Antibody substitutions against a BrnT family toxin

The target was a bacterial BrnT family toxin: MPLTFEWDANKARTNLAKHGIGFEEASTVFGDNLSLTILDPLHSEMEDRFVTIGTSHRGKLLVVVHTERGENMRIISARPARRREQKSYEEKTSEIQ

The starting antibody Fv, with each chain numbered sequentially, was: VH: QVQLQESGPGLVKPSETLSLTCTVSGFSVSFYFWHWVRQAPGKGLEWLGVIFADGSTYYNTPFTSRLTISVDTSKNQFSLKLSSVTAADTAVYYCAREFNKRLDHWGQGTLVTVSS VL: EIVLTQSPDFQSVTPKEKVTITCRASQSVYFLFHWYQQKPDQSPKLLIKHALILESGIPSRFSGSGSGTDFTLTINSLEAEDAATYYCQQSNRAPWTFGQGTKLEIK

Structure prediction before any mutation:
Amino acid sequence: MPLTFEWDANKARTNLAKHGIGFEEASTVFGDNLSLTILDPLHSEMEDRFVTIGTSHRGKLLVVVHTERGENMRIISARPARRREQKSYEEKTSEIQ
Amino acid sequence: QVQLQESGPGLVKPSETLSLTCTVSGFSVSFYFWHWVRQAPGKGLEWLGVIFADGSTYYNTPFTSRLTISVDTSKNQFSLKLSSVTAADTAVYYCAREFNKRLDHWGQGTLVTVSS
Amino acid sequence: EIVLTQSPDFQSVTPKEKVTITCRASQSVYFLFHWYQQKPDQSPKLLIKHALILESGIPSRFSGSGSGTDFTLTINSLEAEDAATYYCQQSNRAPWTFGQGTKLEIK
Repeated sequence: MPLTFEWDANKARTNLAKHGIGFEEASTVFGDNLSLTILDPLHSEMEDRFVTIGTSHRGKLLVVVHTERGENMRIISARPARRREQKSYEEKTSEIQ
Repeated sequence: QVQLQESGPGLVKPSETLSLTCTVSGFSVSFYFWHWVRQAPGKGLEWLGVIFADGSTYYNTPFTSRLTISVDTSKNQFSLKLSSVTAADTAVYYCAREFNKRLDHWGQGTLVTVSS
Repeated sequence: EIVLTQSPDFQSVTPKEKVTITCRASQSVYFLFHWYQQKPDQSPKLLIKHALILESGIPSRFSGSGSGTDFTLTINSLEAEDAATYYCQQSNRAPWTFGQGTKLEIK
């Protein structure tokens, strides 16, 4: 595991079973220079959460929910992008090009 | 603790190449995005460019023909070269780390003066 | 390129007063927006991340608000050490851009 990422092992197993996405692959989304990151307004005020939409090293467009733990990025969940997230990503990347 | 330190010559002659290195400690350059920002004396901050984890770069429009940012993973460093410099390139140069779409760690800055 | 316009450029303020600095973006940057503090002869320091979130180690008298195009940095009770230049910055679209800066001085 890279020094900058952490996660709960049981959550990673459950996420893989439910969504088909391992957290090791999810962590590679943070290497996508075209990724879109937004603050997640629907979560507890006790912990700020972020949503990042980006392409994994395997070429899959993923939605990764994460938070910050000191100098580490904590991965909470990951799933394949749906149509709305895909459109948001495509709109941003076409503006950059 | 993530720490960044700029190094390089403080004086560069006009028309020559300005070359700086940022040494990163406490963190691998391979995992995040690394930026250069400069500030001319008495002026504001000017973003120069970024190098991404895959080695690709993005340079601010005025600098696309003169700027090169590169990374040396074996030394845990990334570098800036700015060719054909003039007095307008006199500035304090900062390296910075991007964490989650913001610049959360900055080097101390190094003044580079372009003068004969 | 996204232009960030700060207001005011300069403000002379009395300790303990509330200070408000604004920044307007030429197009939406959502929450990909940050505030930095720069004291004389020092590098910039991150104060507020993602428009609303106080960076660790920053005094609670600092706060940020806004989203989209209109953003505000507030210092609730100014301290003498807060004399500095403040910059807004967007990270929604490369090239990343900074506001022109707001210099605060203590009366």

All structures and binding effects described here were predicted by computation, and none was measured.

The first trial made VH K101Q in the starting design, which served as the reference. The lysine hydrogen-bonded to the target's S35 backbone and lay against T37, near the like charge of K92. Predicted affinity was lower. The variant could not be placed reliably, but the lysine's contacts may have outweighed any repulsion.

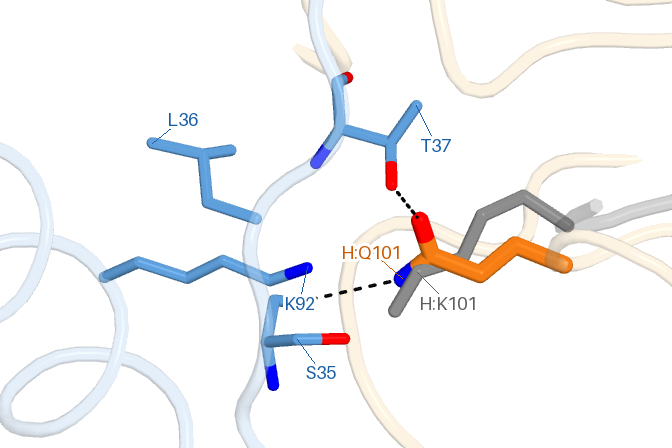
VH K101Q is shown with the old side chain gray, the new one orange, and target S35, L36, T37 and K92 blue. The close-ups each come from a single predicted structure, whose polar contacts are dashed; the text goes by what most predictions agree on, which may be fewer bonds.

Trial 2, VH F33N, replaced a ring resting on target G31. It was predicted to be harmless but was not kept. The asparagine found no lasting contact, suggesting that the ring had contributed little.

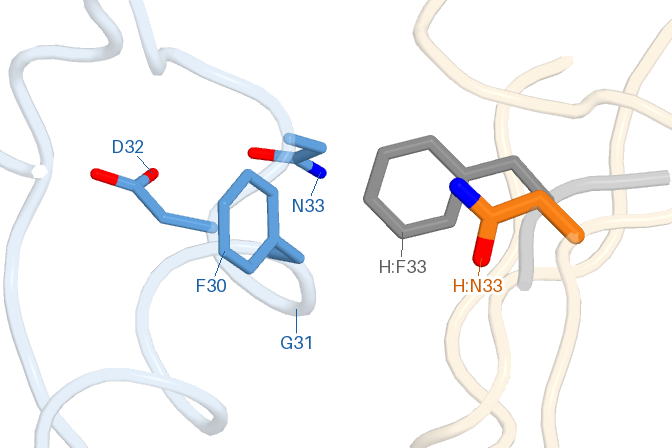
VH F33N is shown beside target F30, G31, D32 and N33.

In trial 3, VL N92Y replaced an asparagine that only grazed target K92. Predicted affinity was much higher, and the variant became the reference. The tyrosine packed against target L36 and K92, while VL H50 and L52 gained contact with target L39. The ring probably covered nonpolar surface that asparagine could not reach.

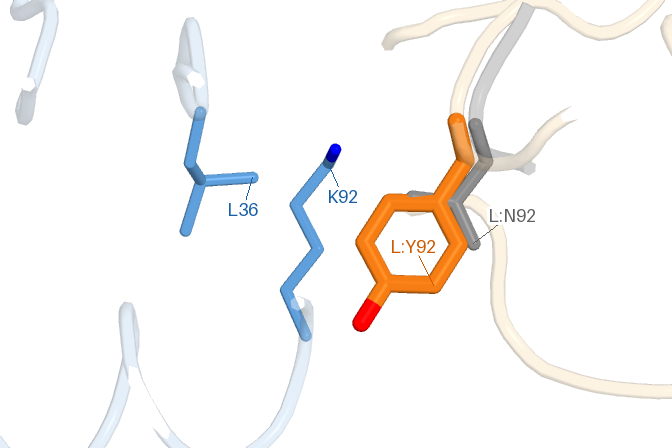
VL N92Y is shown with target L36 and K92.

Trial 4 tested VL L32E, where leucine touched target T37. Predicted affinity hardly moved, and leucine stayed. The glutamate contacted target L36 and T37, hydrogen-bonded to the T37 backbone and formed a salt bridge with K92. Packing lost elsewhere, and the cost of stripping water from a charge, may have cancelled these gains.

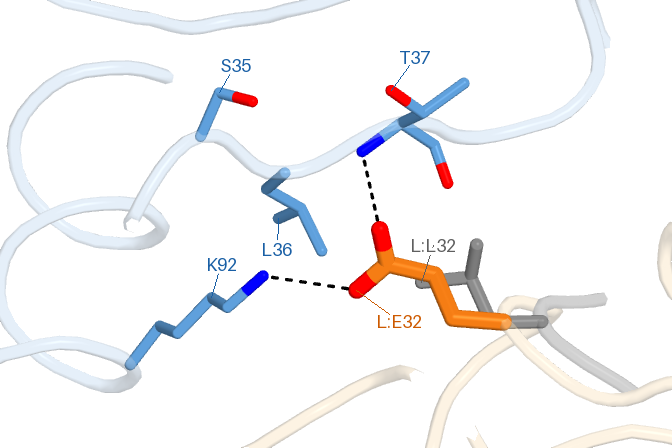
VL L32E is shown with target S35, L36, T37 and K92.

Trial 5 combined VH R97M, VH N100R and VL R93Y. VH R97 had formed a salt bridge with target E71, and VH N100 had hydrogen-bonded to target E68 and touched M73. VL R93 had paired with target E95 and bonded to the E91 backbone. The calculation strongly disfavored the set and gave no dependable pose. Lost salt bridges or crowding by the new arginine could have been responsible.

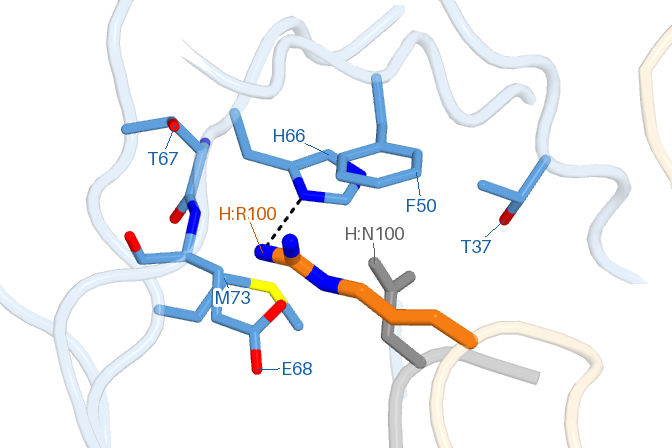
VH N100R is shown among target residues including H66, E68 and M73.

VH F27H, in trial 6, altered a ring lying against target M1. The predicted effect was neutral, so the reference stood. Histidine hydrogen-bonded to target E71, perhaps offsetting packing lost at target M1, L39 and P41.

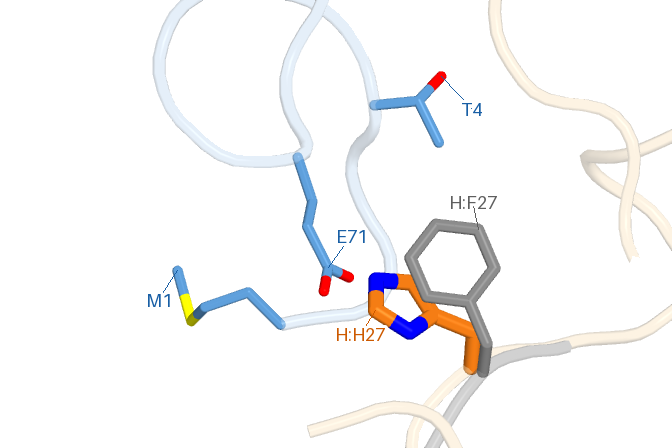
VH F27H is shown with target M1, T4 and E71.

Trial 7 made VH F27L, S28G and R102G. The first two positions had contacted target M1, the serine only faintly, and the arginine had formed a salt bridge with target E68. The set was predicted to weaken binding greatly. No trustworthy pose emerged, though the lost charge pair and the flexibility of glycine were plausible causes.

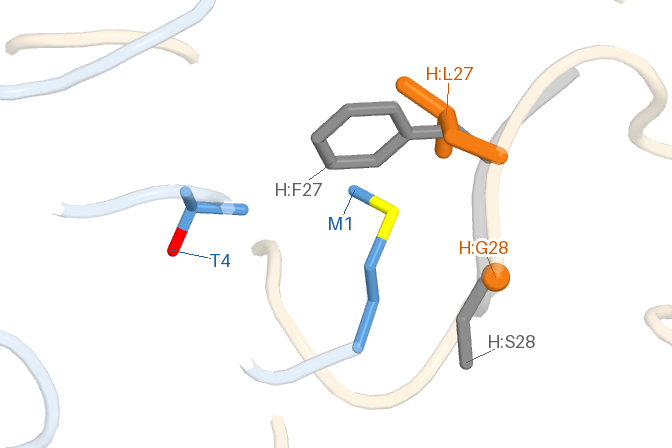
VH F27L and S28G are laid onto the earlier design's pose, near target M1 and T4.

Trial 8, VH F31S, removed a ring that merely brushed target P2. It was predicted to be helpful and entered the reference. Serine lay loosely near target P2 and T4, and the VL Y92 backbone gained a hydrogen bond to target K92. These contacts did not clearly explain the gain.

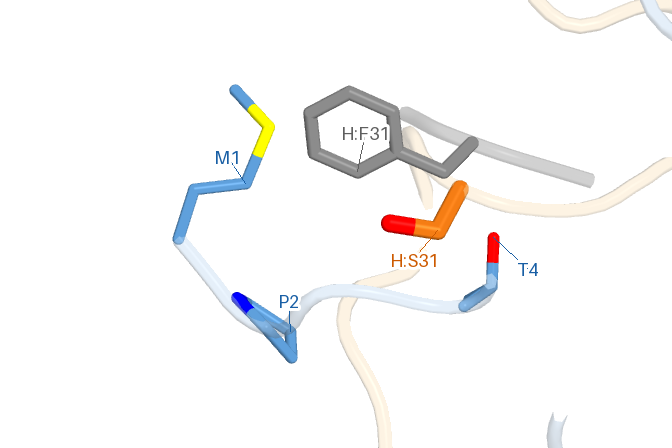
VH F31S is shown with target M1, P2 and T4.

Trial 9 repeated VH F33N, with the phenylalanine still against target G31. This time predicted affinity was higher, and the substitution was kept. Asparagine again had no stable partner, but VH S28 formed a backbone hydrogen bond with target M1, VH S31 packed against target P2, and VH Y32 against target L3. With VH F31 already gone, removing this ring may have let the loop settle against the target's N-terminus.

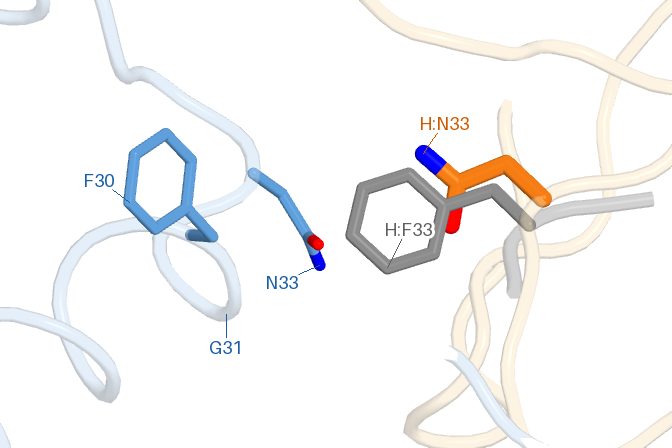
VH F33N is shown with target F30, G31 and N33.

Trial 10 brought together VH F27N, D54S and R102Y. The old residues had, respectively, touched target M1 and E71, hydrogen-bonded to target N33, and paired with target E68. Predicted affinity fell sharply. The asparagine had no consistent contact, the serine scarcely reached N33, and the tyrosine met E68 with packing and a hydrogen bond. As in trial 7, losing the salt bridge may have mattered, but VH F27 changed both times too.

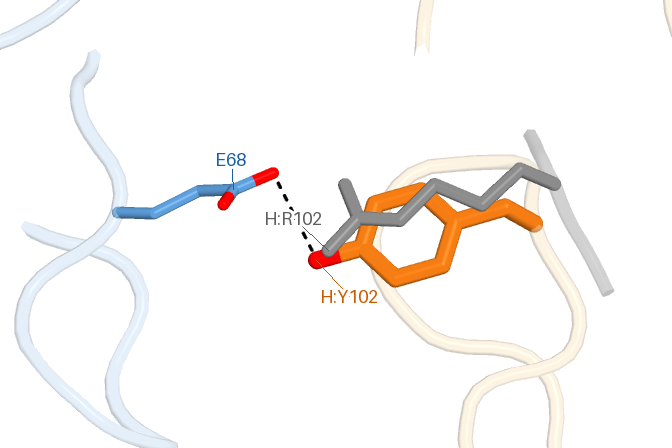
VH R102Y is shown with target E68.

Trial 11 made VH F27Y, Y32F and D54E, at positions that contacted target M1 and E71, P2 and L3, and N33, respectively. The combination was predicted to be harmful. Those contacts all survived, and hydrogen bonds to target E71 and M1 were added, so the contacts left the decline unexplained.

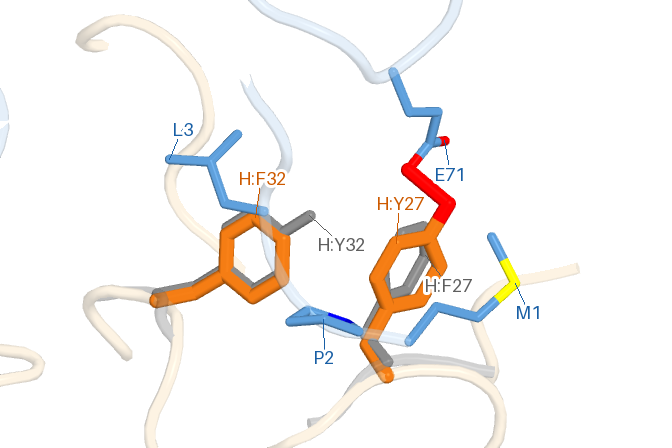
VH Y32F and F27Y are shown with target M1, P2, L3 and E71.

In trial 12, VL L52K changed a leucine packed against target L39. Predicted affinity was much lower. Lysine still reached L39, but VL H50 lost that contact and VL F31 lost target P41. A charge probably suited this nonpolar patch poorly.

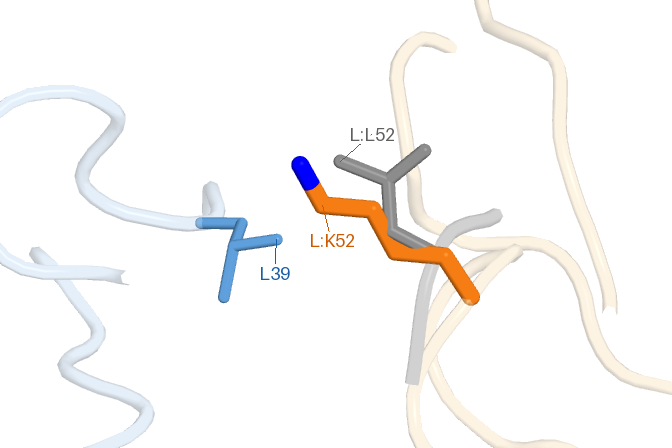
VL L52K is shown with target L39.

Trial 13 tried VL L52W on the same leucine beside target L39. The calculation strongly disfavored it and could not settle on a binding geometry. Tryptophan was presumably too bulky, suggesting that size mattered here as well as hydrophobicity.

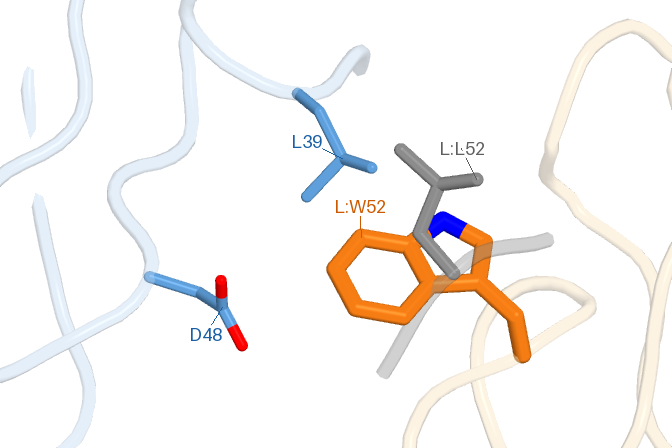
VL L52W is shown with target L39 and D48.

Trial 14, VH Y32E, replaced the ring covering target P2 and L3. It was predicted to be very harmful. Glutamate only skimmed those residues, and VH F27 lost contact with target E71. A carboxylate was likely a poor replacement for a broad ring against nonpolar side chains.

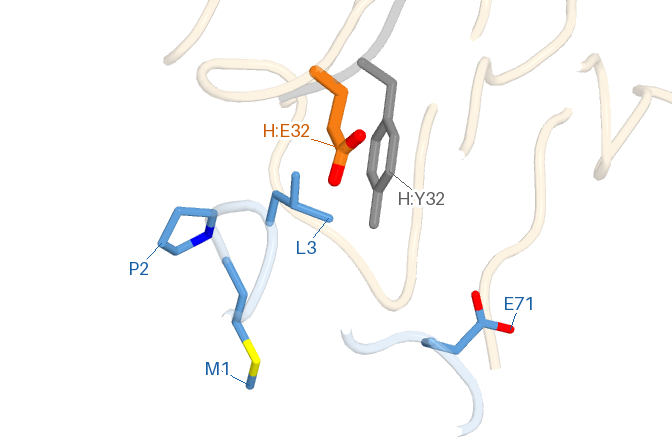
VH Y32E is shown with target M1, P2, L3 and E71.

VL Y92E, in trial 15, exchanged the tyrosine lying against target L36 and K92. Predicted affinity dropped steeply. Glutamate formed a salt bridge with K92 but gave up L36, and other VL packing was lost at target L39, P41 and F50. The charge pair apparently could not replace the ring's packing.

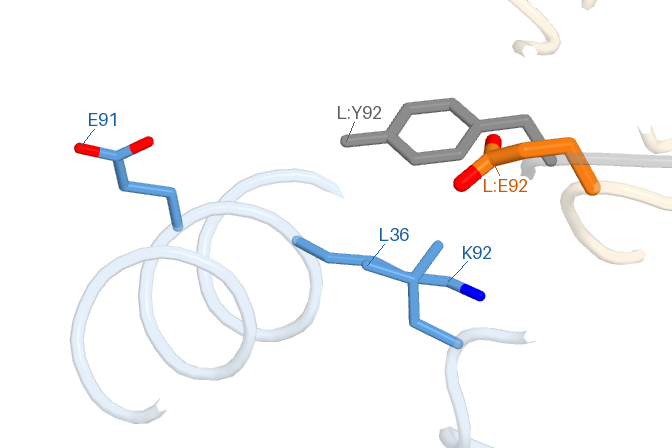
VL Y92E is shown with target L36, E91 and K92.

Trial 16 applied VL F31T, L32E and I53L to the reference, still that of trial 9. The phenylalanine had touched target L39 and P41, the leucine T37, and the isoleucine L39, D48 and F50. The set was predicted to strengthen binding and was carried forward. VL T31 and E32 hydrogen-bonded to the target backbone at L39 and T37, respectively, VL E32 paired with target K92, and VL L53 kept the isoleucine's partners. Bonding along this target strand may have helped, but no single substitution could be credited, and L32E alone had been neutral earlier.

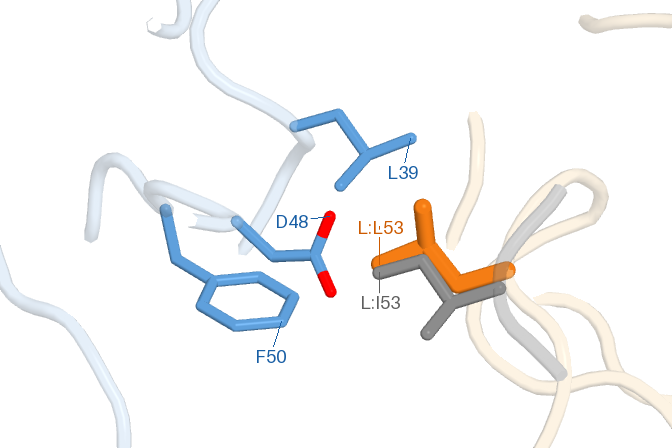
VL I53L is shown with target L39, D48 and F50.

Trial 17, VL E32Q, removed the charge from the glutamate that contacted target L36, T37 and K92. Predicted affinity was about the same, and glutamate stayed. Glutamine lost the salt bridge but kept the hydrogen bond to the T37 backbone, suggesting that the charge added little overall.

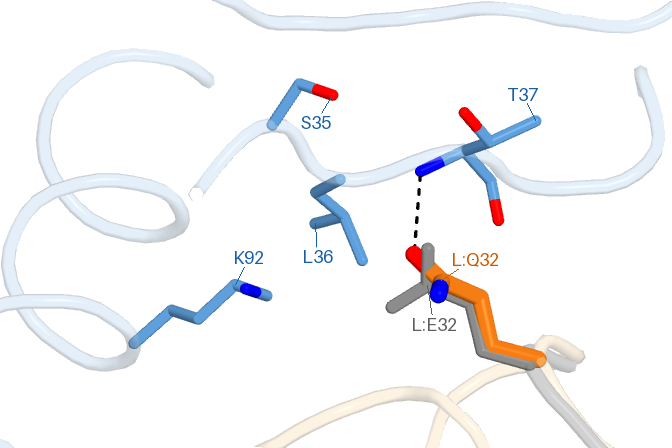
VL E32Q is shown with target S35, L36, T37 and K92.

Trial 18 made VL H50F, where histidine rested against target L39 and F50. The substitution was predicted to be harmless, and the reference was unchanged. Phenylalanine kept those contacts and added target T37, so either ring seemed to fit.

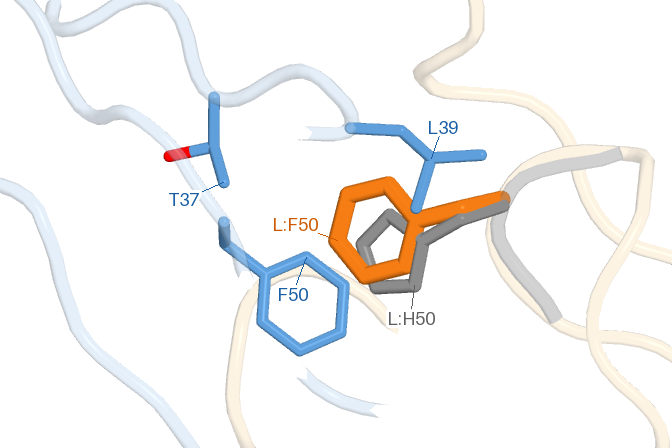
VL H50F is shown with target T37, L39 and F50.

The best design overall came from trial 16, with much higher predicted affinity than the start. It carried VH F31S and F33N, together with VL F31T, L32E, I53L and N92Y: VH: QVQLQESGPGLVKPSETLSLTCTVSGFSVSSYNWHWVRQAPGKGLEWLGVIFADGSTYYNTPFTSRLTISVDTSKNQFSLKLSSVTAADTAVYYCAREFNKRLDHWGQGTLVTVSS VL: EIVLTQSPDFQSVTPKEKVTITCRASQSVYTEFHWYQQKPDQSPKLLIKHALLLESGIPSRFSGSGSGTDFTLTINSLEAEDAATYYCQQSYRAPWTFGQGTKLEIK

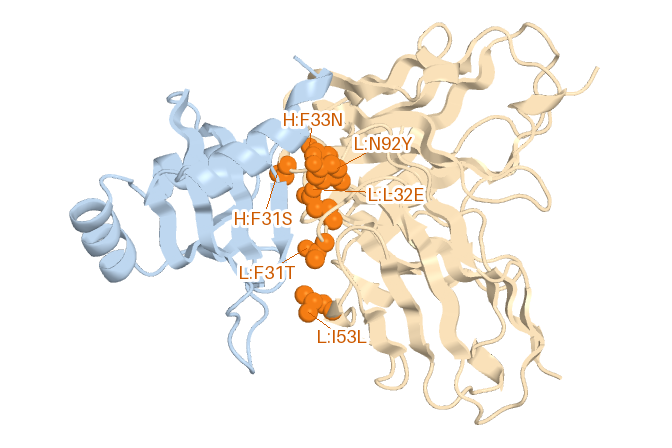
The final complex is shown with the target pale blue, the binder pale orange, and side chains that differ from the start as orange spheres.

Against this target, the predictions favored close packing around its L36 to L39 strand. That meant tyrosine at VL 92 against target L36 and K92, leucine at VL 52 against target L39, and histidine or phenylalanine at VL 50. Hydrogen bonds to the strand's backbone, from threonine at VL 31 and glutamate or glutamine at VL 32, were favored in combination with leucine at VL 53.

In VH, the predictions favored tyrosine at 32 against the target's N-terminus, small polar neighbors at 31 and 33, and lysine at 101 beside target S35 and T37. They also supported keeping VH R97, N100 and R102 opposite the acidic target residues E68 and E71, although these positions were changed only in groups. They disfavored glutamate in place of the tyrosine at VH 32 or VL 92, even where a salt bridge resulted, and lysine or tryptophan at VL 52.